Target, a HicA family addiction module toxin from a Bacteroidales bacterium: MKFKIKINEDTSFSDIRLELENLRAAPVTEIPLNHLRKIIEFLGASEVPASGSSVRFRHHILDDHPYYHGYFQIHKIHKGGDKDQIKKNDYSRILHPTLITIIELLEK

Starting design, a minibinder of 67 residues: DIKEVYRRNPAFRRNLKAQRLFVRYFALLLRREQGEGGADFLRAEEEFEREFRELLAEIEAEQRRRQ

Predicted complex (target, then binder):
């Protein structure tokens, strides 16, 4: 299974939605954190300081969201260097719906 | 203000370049919040404002031609 999305000037929100679903449907237990970082940054978020194994992001489009209040985070699995991973279940339950919400807000 | 134009103008919202500018707007807000303010950042803001004005003018001109 190839996890590398090709993000460029022609990448649409529909392309991102498809990749997010492909990741949720993939027969894997972990997803590379850096792959998700590319998607998150493409949508206009930035990583911010967090403690421990938390990876935290800021997006101003979420400032008025009643649940997110401008931030979202997820726990990482430490592998070192560029190899950190996200549990598939945490992606599916936490990160996937957050990123879909951001895309919906960007399209309105 | 790009947020107001984006909200009020469906032709702008549907334009792929405008969607990319809207994402870039949020990225610039984050850079400022994180303390950027040097010459490179100010140039990025000026480029954004120029591109926004040019795209909006282009879209508005297209709308007038089709009416």
């Amino acid at each position: 299974m190839k996890f590398k999305i090709k993000i460029n000037e022609d990448t649409s929100f529909s392309d991102i939605r498809l990749e997010l679903e492909n990741l949720r449907a993939a027969p894997v237990t972990e997803i590379p954190l850096n792959h998700l970082r590319k998607i998150i940054e493409f949508l206009g978020a930035s990583e911010v300081p967090a403690s421990g194994s938390s990876v935290r992001f800021r997006h101003h489009i979420l400032d008025d969201h009643p649940y997110y209040h401008g931030y979202f985070q997820i726990h990482k699995i430490h592998k070192g260097g560029d190899k950190d991973q996200i549990k598939k279940n945490d992606y599916s339950r936490i990160l996937h719906p957050t990123l879909i919400t951001i895309i919906e807000l960007l399209e309105k | 203000d790009i947020k107001e134009v984006y909200r009020r103008n469906p032709a702008f919202r549907r334009n792929l370049k405008a969607q990319r500018l809207f994402v870039r707007y949020f990225a610039l807000l984050l850079r400022r919040e994180q303390g950027e303010g040097g010459a490179d950042f100010l140039r990025a803001e000026e480029e954004f404002e120029r591109e926004f004005r040019e795209l909006l003018a282009e879209i508005e001109a297209e709308q007038r031609r089709r009416q």

The site on the target combined a hydrophobic patch (Phe13, Phe42, Leu43, Ile61 and Leu106) with a more polar region around Ser46, Arg58 and His60. The binder covered it mainly with helix 3, from Gln19 beside target Phe13 to Glu33, which formed a salt bridge with target Arg58. Binder Tyr6 in helix 1 and Arg13 in helix 2 met the target's C-terminal end.

All structures and binding effects described here came from computation, not from measurement.

## Mutant 1: Tyr6Met and Leu30His

Following Tyr6Met and Leu30His, the complex showed essentially unchanged predicted binding. Binder Tyr6 had hydrogen-bonded to the backbone of target Leu106 and rested against that residue and Lys108, whereas methionine only grazed them. In helix 3, His30 kept the leucine's contacts with target Ser46 and Arg58 but lost Ala45 and His60.

Elsewhere, binder Val23 left target Leu106, while binder Arg13 gained a hydrogen bond to the backbone of target Glu107 that may have offset the losses. The starting design remained the best design so far.

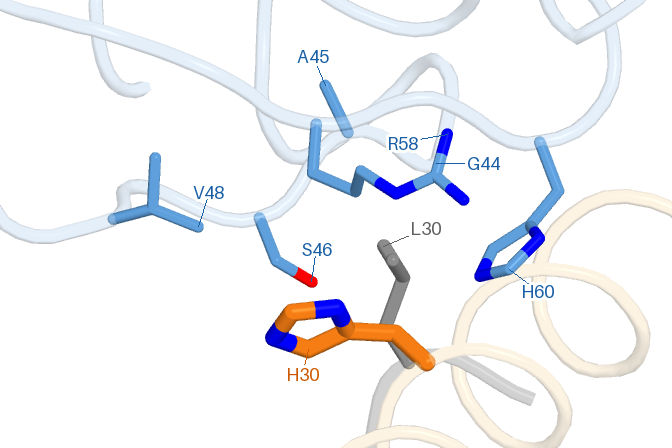
Leu30His near target Ser46, Arg58 and His60, with the old side chain in gray, the new one in orange and target residues in blue. Here and below, any dashes link polar atoms that lie close in one sampled model; only those that persist from model to model count as bonds in the text.

## Mutant 2: Gln19Asp

Against the target, the Gln19Asp form was predicted to perform far worse than the best design so far. Glutamine had lain against target Phe13, but with aspartate the binder could not be placed reliably. A shorter, charged side chain is plausibly a poor neighbor for an aromatic ring, since a carboxylate is costly to remove from water.

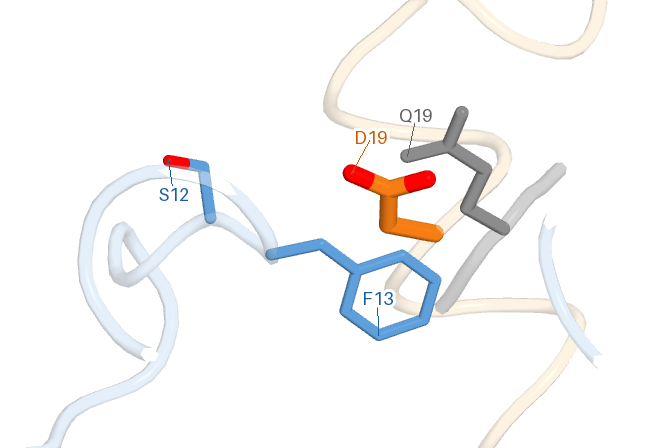
Gln19Asp beside target Ser12 and Phe13.

## Mutant 3: Leu30Phe

Leu30Phe was likely an improvement in modelled binding. Phenylalanine kept the contacts with target Ser46 and Arg58, gave up Ala45 and His60, and reached Val48. The larger ring probably helped by covering this nonpolar side chain, and a flat aromatic face also suits an arginine neighbor. The substitution was carried forward.

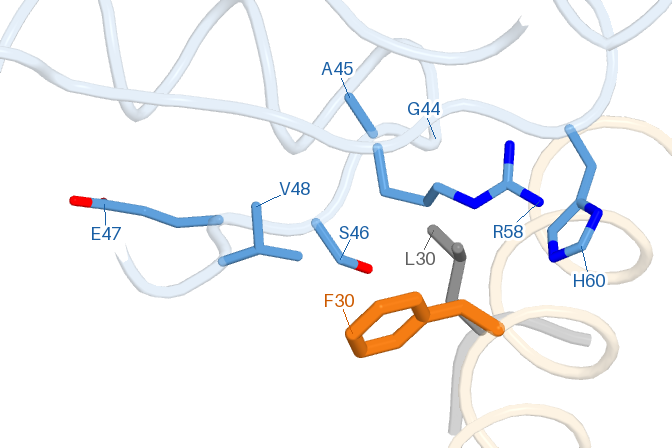
Leu30Phe among target Ala45, Ser46, Val48, Arg58 and His60.

## Mutant 4: Leu16Pro and Phe22Tyr

With Leu16Pro and Phe22Tyr, the complex showed greatly improved predicted binding. Binder Leu16 had touched target Asp10 and Ser12, while proline made no lasting contact. Binder Tyr22 sat against target Leu106 as phenylalanine had, and binder Tyr6 regained its packing on that same leucine.

These contacts hardly explain so large a gain. Proline may have steadied the start of helix 3, or the tyrosine hydroxyl may have suited a partly exposed position, but neither substitution was tested alone. Both were kept.

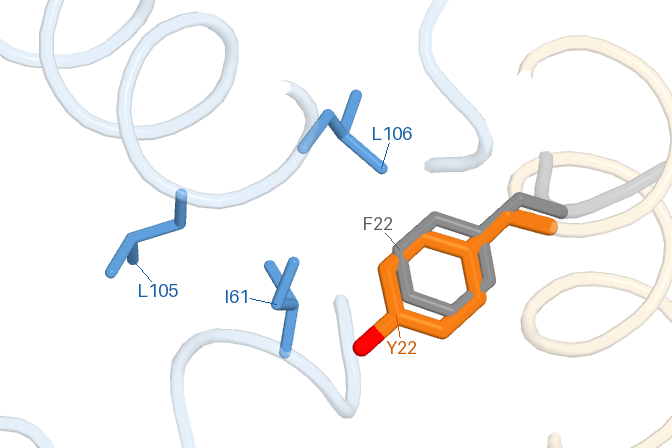
Phe22Tyr near target Ile61, Leu105 and Leu106.

## Mutant 5: Ala18Gly and Leu55Ala

The form carrying Ala18Gly and Leu55Ala was computed to bind less well than the best design so far. Neither position had a steady target contact before or after, and the only new contact, binder Glu33 against target His60, does not explain the decline. The cause may lie in the binder's own fold: glycine tends to destabilize helices, and trimming a leucine in helix 4 could loosen internal packing.

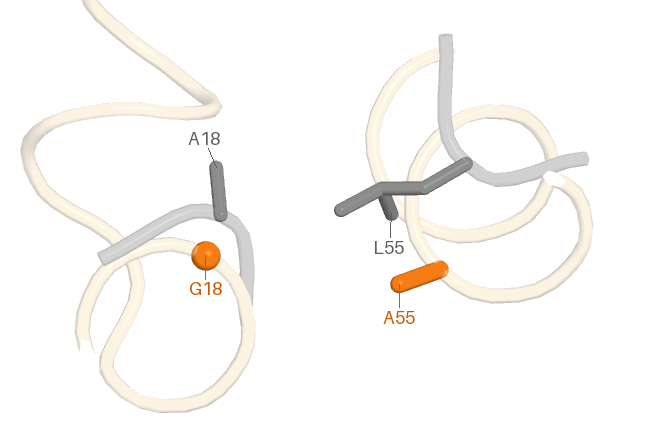
Ala18Gly and Leu55Ala, with no target residue close enough to be drawn.

## Mutant 6: Glu4Ala and Ala27Lys

Together, Glu4Ala and Ala27Lys were a predicted improvement. Binder Ala27 had only brushed target Gly44. Lysine settled against it and donated a hydrogen bond to the backbone of target Glu41, which its long chain and terminal amine allowed. Binder position 4 had no stable contact in either form. The lysine is thus the more obvious explanation, although the effects were not separated. Both substitutions entered the best design so far.

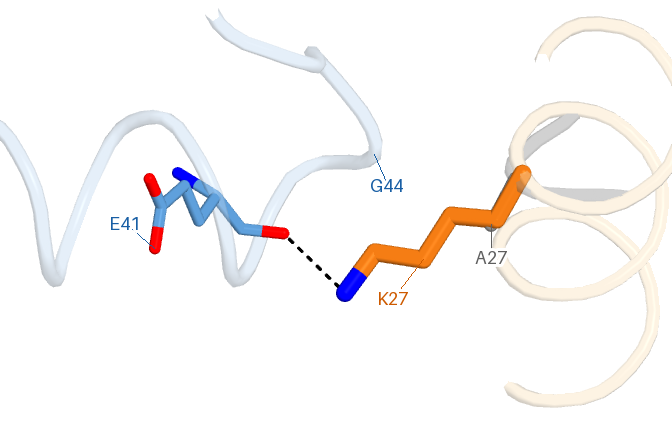
Ala27Lys beside target Glu41 and Gly44.

## Mutant 7: Arg20Met

After Arg20Met, modelled binding was about the same. In the best design so far, binder Arg20 only skimmed target Glu9, whereas methionine lay against target Phe13 and Phe42. A flexible nonpolar chain suits these rings, yet the added contact brought no clear benefit, and arginine stayed.

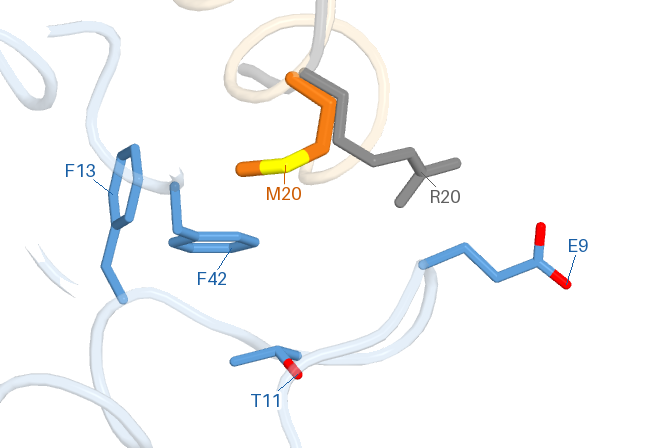
Arg20Met near target Glu9, Phe13 and Phe42.

## Mutant 8: Arg20Met and Phe26Val

Against the target, the form with Arg20Met and Phe26Val was predicted to perform far worse than the best design so far. No dependable binding arrangement emerged. Binder Phe26 had spanned target His59, His60, Ile61 and Leu106, a distance that a small, branched valine is unlikely to cover. Because Arg20Met alone had made little difference, the comparison points to Phe26Val.

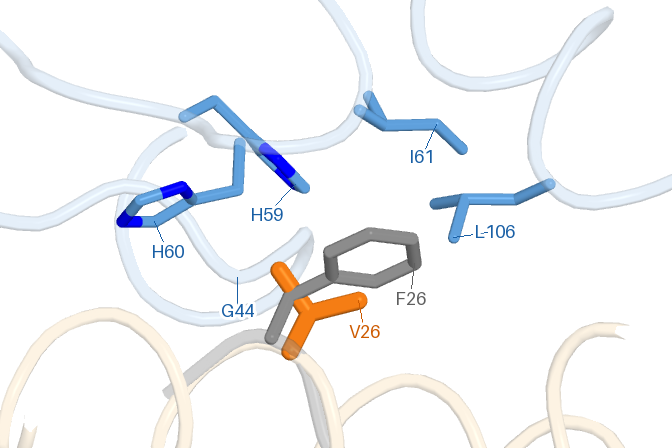
Phe26Val laid onto the earlier design's pose, near target His59, His60, Ile61 and Leu106.

## Mutant 9: Tyr6Trp and Val23Ala

Tyr6Trp with Val23Ala was likely a large setback for computed binding. Tryptophan kept the packing and backbone hydrogen bond at target Leu106 but exchanged Lys108 for Phe13. Binder Val23 had touched target Phe13, Leu43 and Leu106, of which alanine reached only Leu43.

Binder Gln19 gained a hydrogen bond to the backbone of target Phe13, but binder Arg13 left target Lys108, and binder Lys27 lost its bond to target Glu41. A gap over the hydrophobic patch, a bulkier ring nearby, or both may have shifted the interface.

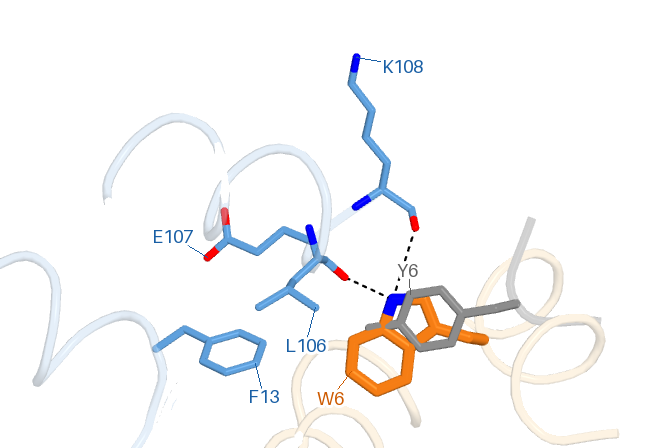
Tyr6Trp near target Phe13, Leu106 and Lys108.

## Mutant 10: Phe26Lys and Glu33Leu

Following Phe26Lys and Glu33Leu, predicted binding was severely impaired, and the binder's position became uncertain. Lysine put a charge where a ring had covered target Ile61 and Leu106. Leucine could reproduce neither the glutamate's salt bridge to target Arg58 nor its hydrogen bond to target His60. Either mismatch could have contributed.

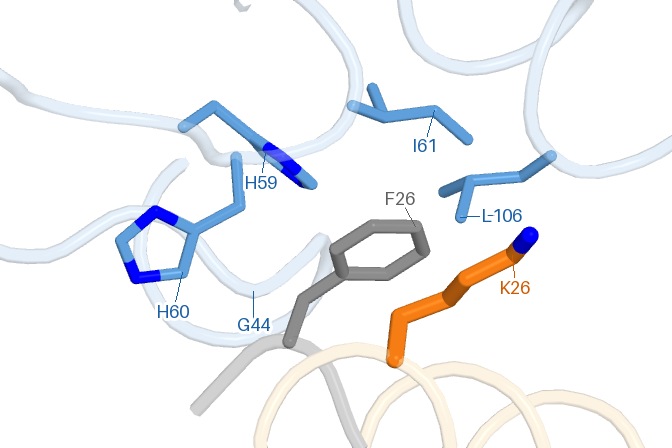
Phe26Lys among target His59, His60, Ile61 and Leu106.

## Mutant 11: Phe26Gln and Glu33Asp

The form with Phe26Gln and Glu33Asp fared far worse in the predictions than the best design so far. Glutamine still touched target His59 and Ile61 and hydrogen-bonded to the latter's backbone, but lost His60 and Leu106. Aspartate preserved the salt bridge to target Arg58 and the hydrogen bond to target His60, though it no longer packed against that histidine.

Binder Arg13 and Tyr22 gained contacts with target Glu107 and Ile61, respectively. The new interactions apparently could not repay the packing lost at the substituted positions.

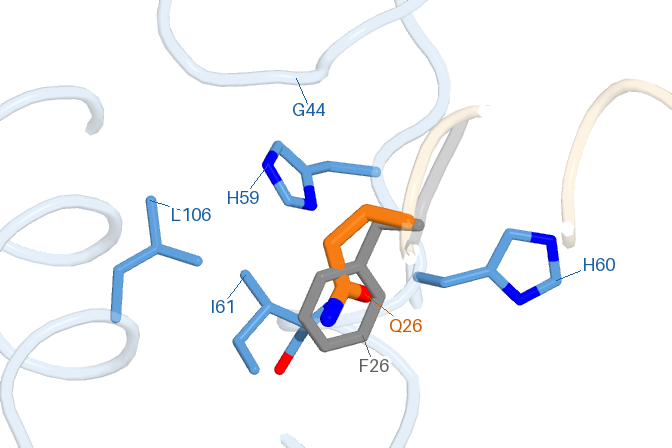
Phe26Gln beside target His59, His60, Ile61 and Leu106.

## Mutant 12: Glu33Gln

Glu33Gln was a predicted setback. Glutamate had held target Arg58 by a salt bridge and target His60 by a hydrogen bond and packing, while glutamine made only glancing contact with either. Since the two side chains are nearly the same size, the negative charge probably mattered here.

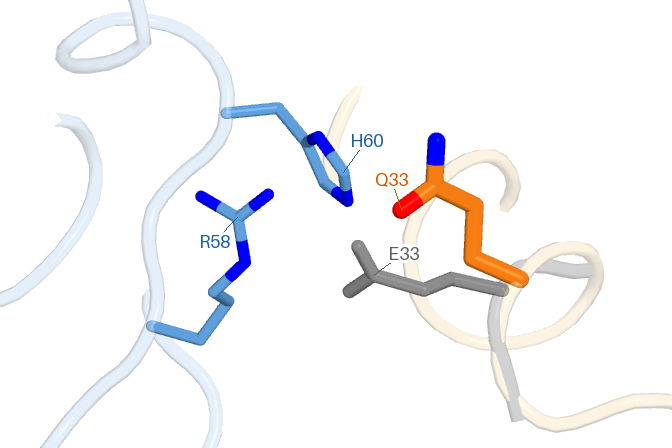
Glu33Gln near target Arg58 and His60.

## Mutant 13: Gln19Ser

After Gln19Ser, the complex showed much weaker modelled binding. Serine still touched target Phe13, but binder Tyr6 lost its packing against target Leu106 and Lys108. Serine is neutral, so charge cannot explain both this result and that of Gln19Asp. Both replacements are shorter than glutamine, whose reach may help seat the binder.

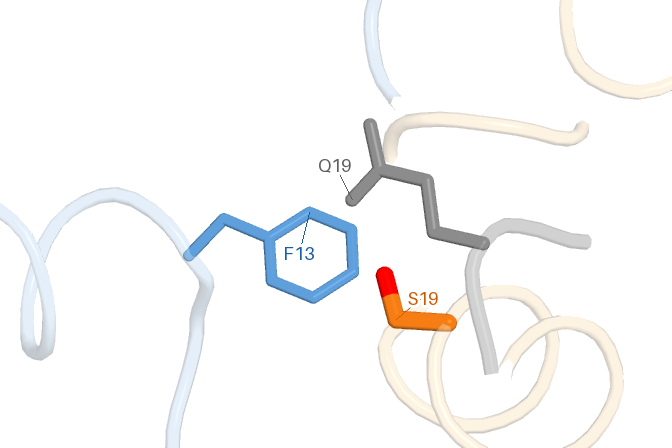
Gln19Ser beside target Phe13.

## Mutant 14: Tyr6Phe and Phe26Arg

The form carrying Tyr6Phe and Phe26Arg was expected to bind far less well than the best design so far, and it gave no trustworthy model of the complex. Tyr6Phe removed the hydroxyl suited to bonding with the backbone of target Leu106. Phe26Arg introduced a charge at a position that had faced target Ile61 and Leu106. The outcome resembled other replacements of binder Phe26, but each substitution's share is unknown.

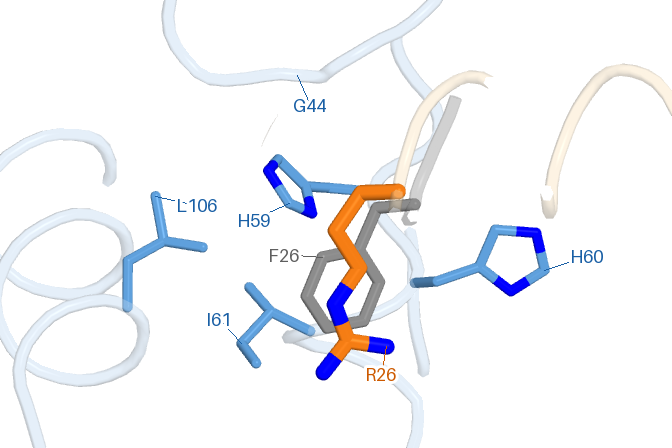
Phe26Arg near target His59, His60, Ile61 and Leu106.

## Mutant 15: Phe30Met

Phe30Met was likely a major setback for predicted binding. Methionine retained contact with target Ser46 and Arg58 but lost Val48, which leucine and histidine had also missed. This suggests that hydrophobicity alone was insufficient, and that the position favored a rigid ring large enough to reach the valine.

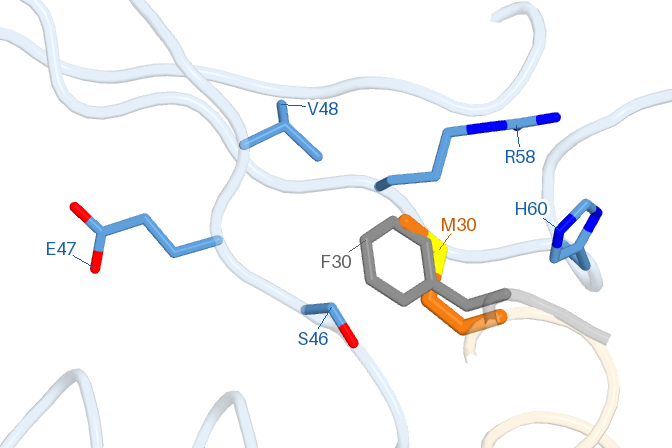
Phe30Met among target Ser46, Val48 and Arg58.

## Mutant 16: Arg13Met and Gln19His

With Arg13Met and Gln19His, computed binding was strongly impaired. Binder position 13 traded target Lys108 for target Phe13 and Glu107. Histidine kept target Phe13 and added Phe42, and binder Arg7 picked up target Lys108.

However, binder Tyr6 lost both its hydrogen bond and its packing at the target's C-terminal end. As with Gln19Ser, changes elsewhere had disturbed this tyrosine, which may have outweighed the new contacts.

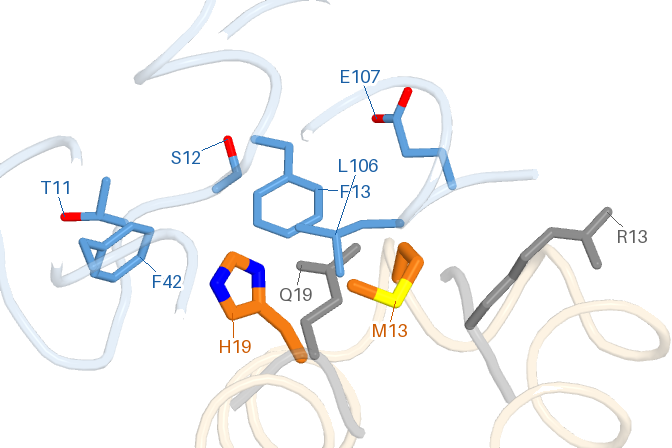
Arg13Met and Gln19His near target Phe13, Phe42 and Glu107, with the old binder laid onto the new pose.

## Mutant 17: Tyr6Leu and Gln19Asn

Against the target, the form with Tyr6Leu and Gln19Asn was predicted to perform far worse than the best design so far. Leucine, lacking both ring and hydroxyl, kept none of the tyrosine's contacts with target Leu106 and Lys108. Asparagine still met target Phe13. Losing the tyrosine is a plausible cause, but so is shortening binder Gln19, given the serine result.

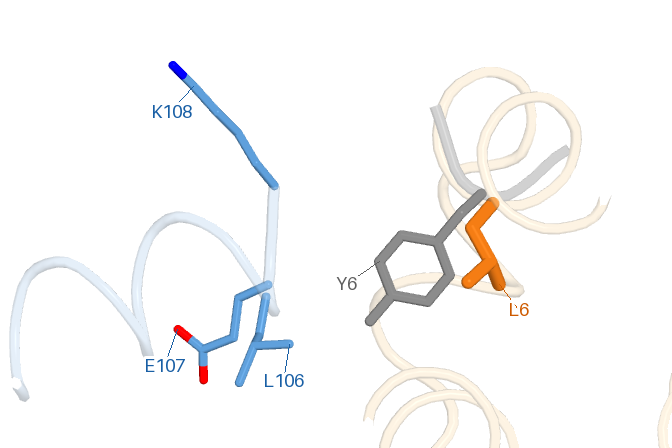
Tyr6Leu near target Leu106, Glu107 and Lys108.

## What this target wants from a binder

The best design overall was mutant 6, which carried Glu4Ala, Leu16Pro, Phe22Tyr, Ala27Lys and Leu30Phe. It was predicted to bind far better than the starting design, and its interface was modelled with confidence.

Final sequence: DIKAVYRRNPAFRRNPKAQRLYVRYFKLLFRREQGEGGADFLRAEEEFEREFRELLAEIEAEQRRRQ

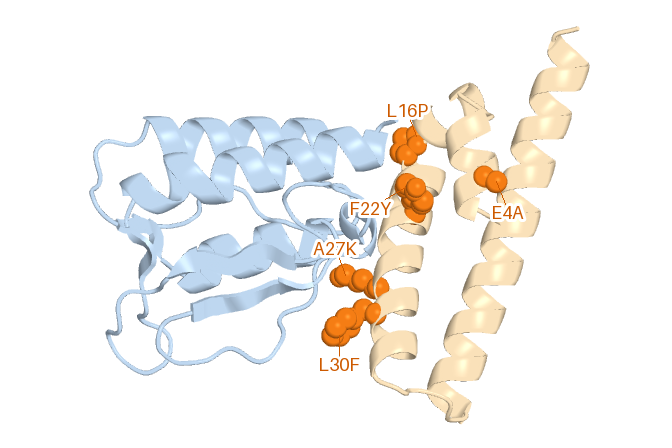
The whole final complex, with the target in pale blue, the binder in pale orange and side chains that differ from the start as orange spheres.

The predictions favored a binder helix with a hydrophobic center. There, Val23 covered target Phe13, Leu43 and Leu106, while the Phe26 ring spanned target His59, His60, Ile61 and Leu106. Binder Tyr22 and Leu29 flanked them, against target Leu106 and His60 respectively. Further along, position 30 did best with a phenylalanine reaching target Val48, and position 33 with an acidic side chain facing target Arg58 and His60.

Around this center, the predictions favored a full-length glutamine at binder position 19, against target Phe13, and a tyrosine at position 6, bonded to the backbone of target Leu106, although one mutant with methionine there broke even. Binder Pro16 with Tyr22, and Ala4 with Lys27, were supported only as pairs, with the lysine adding a bond to the target backbone.

The predictions argued against shortening binder Gln19, replacing Phe26 with a small, polar or charged residue, exchanging Phe30 for a flexible chain, and neutralizing Glu33. Paired substitutions also suggested caution about shrinking Val23 or weakening the binder's helices away from the site. New contacts generally did not improve predicted binding when they came at the expense of these established ones.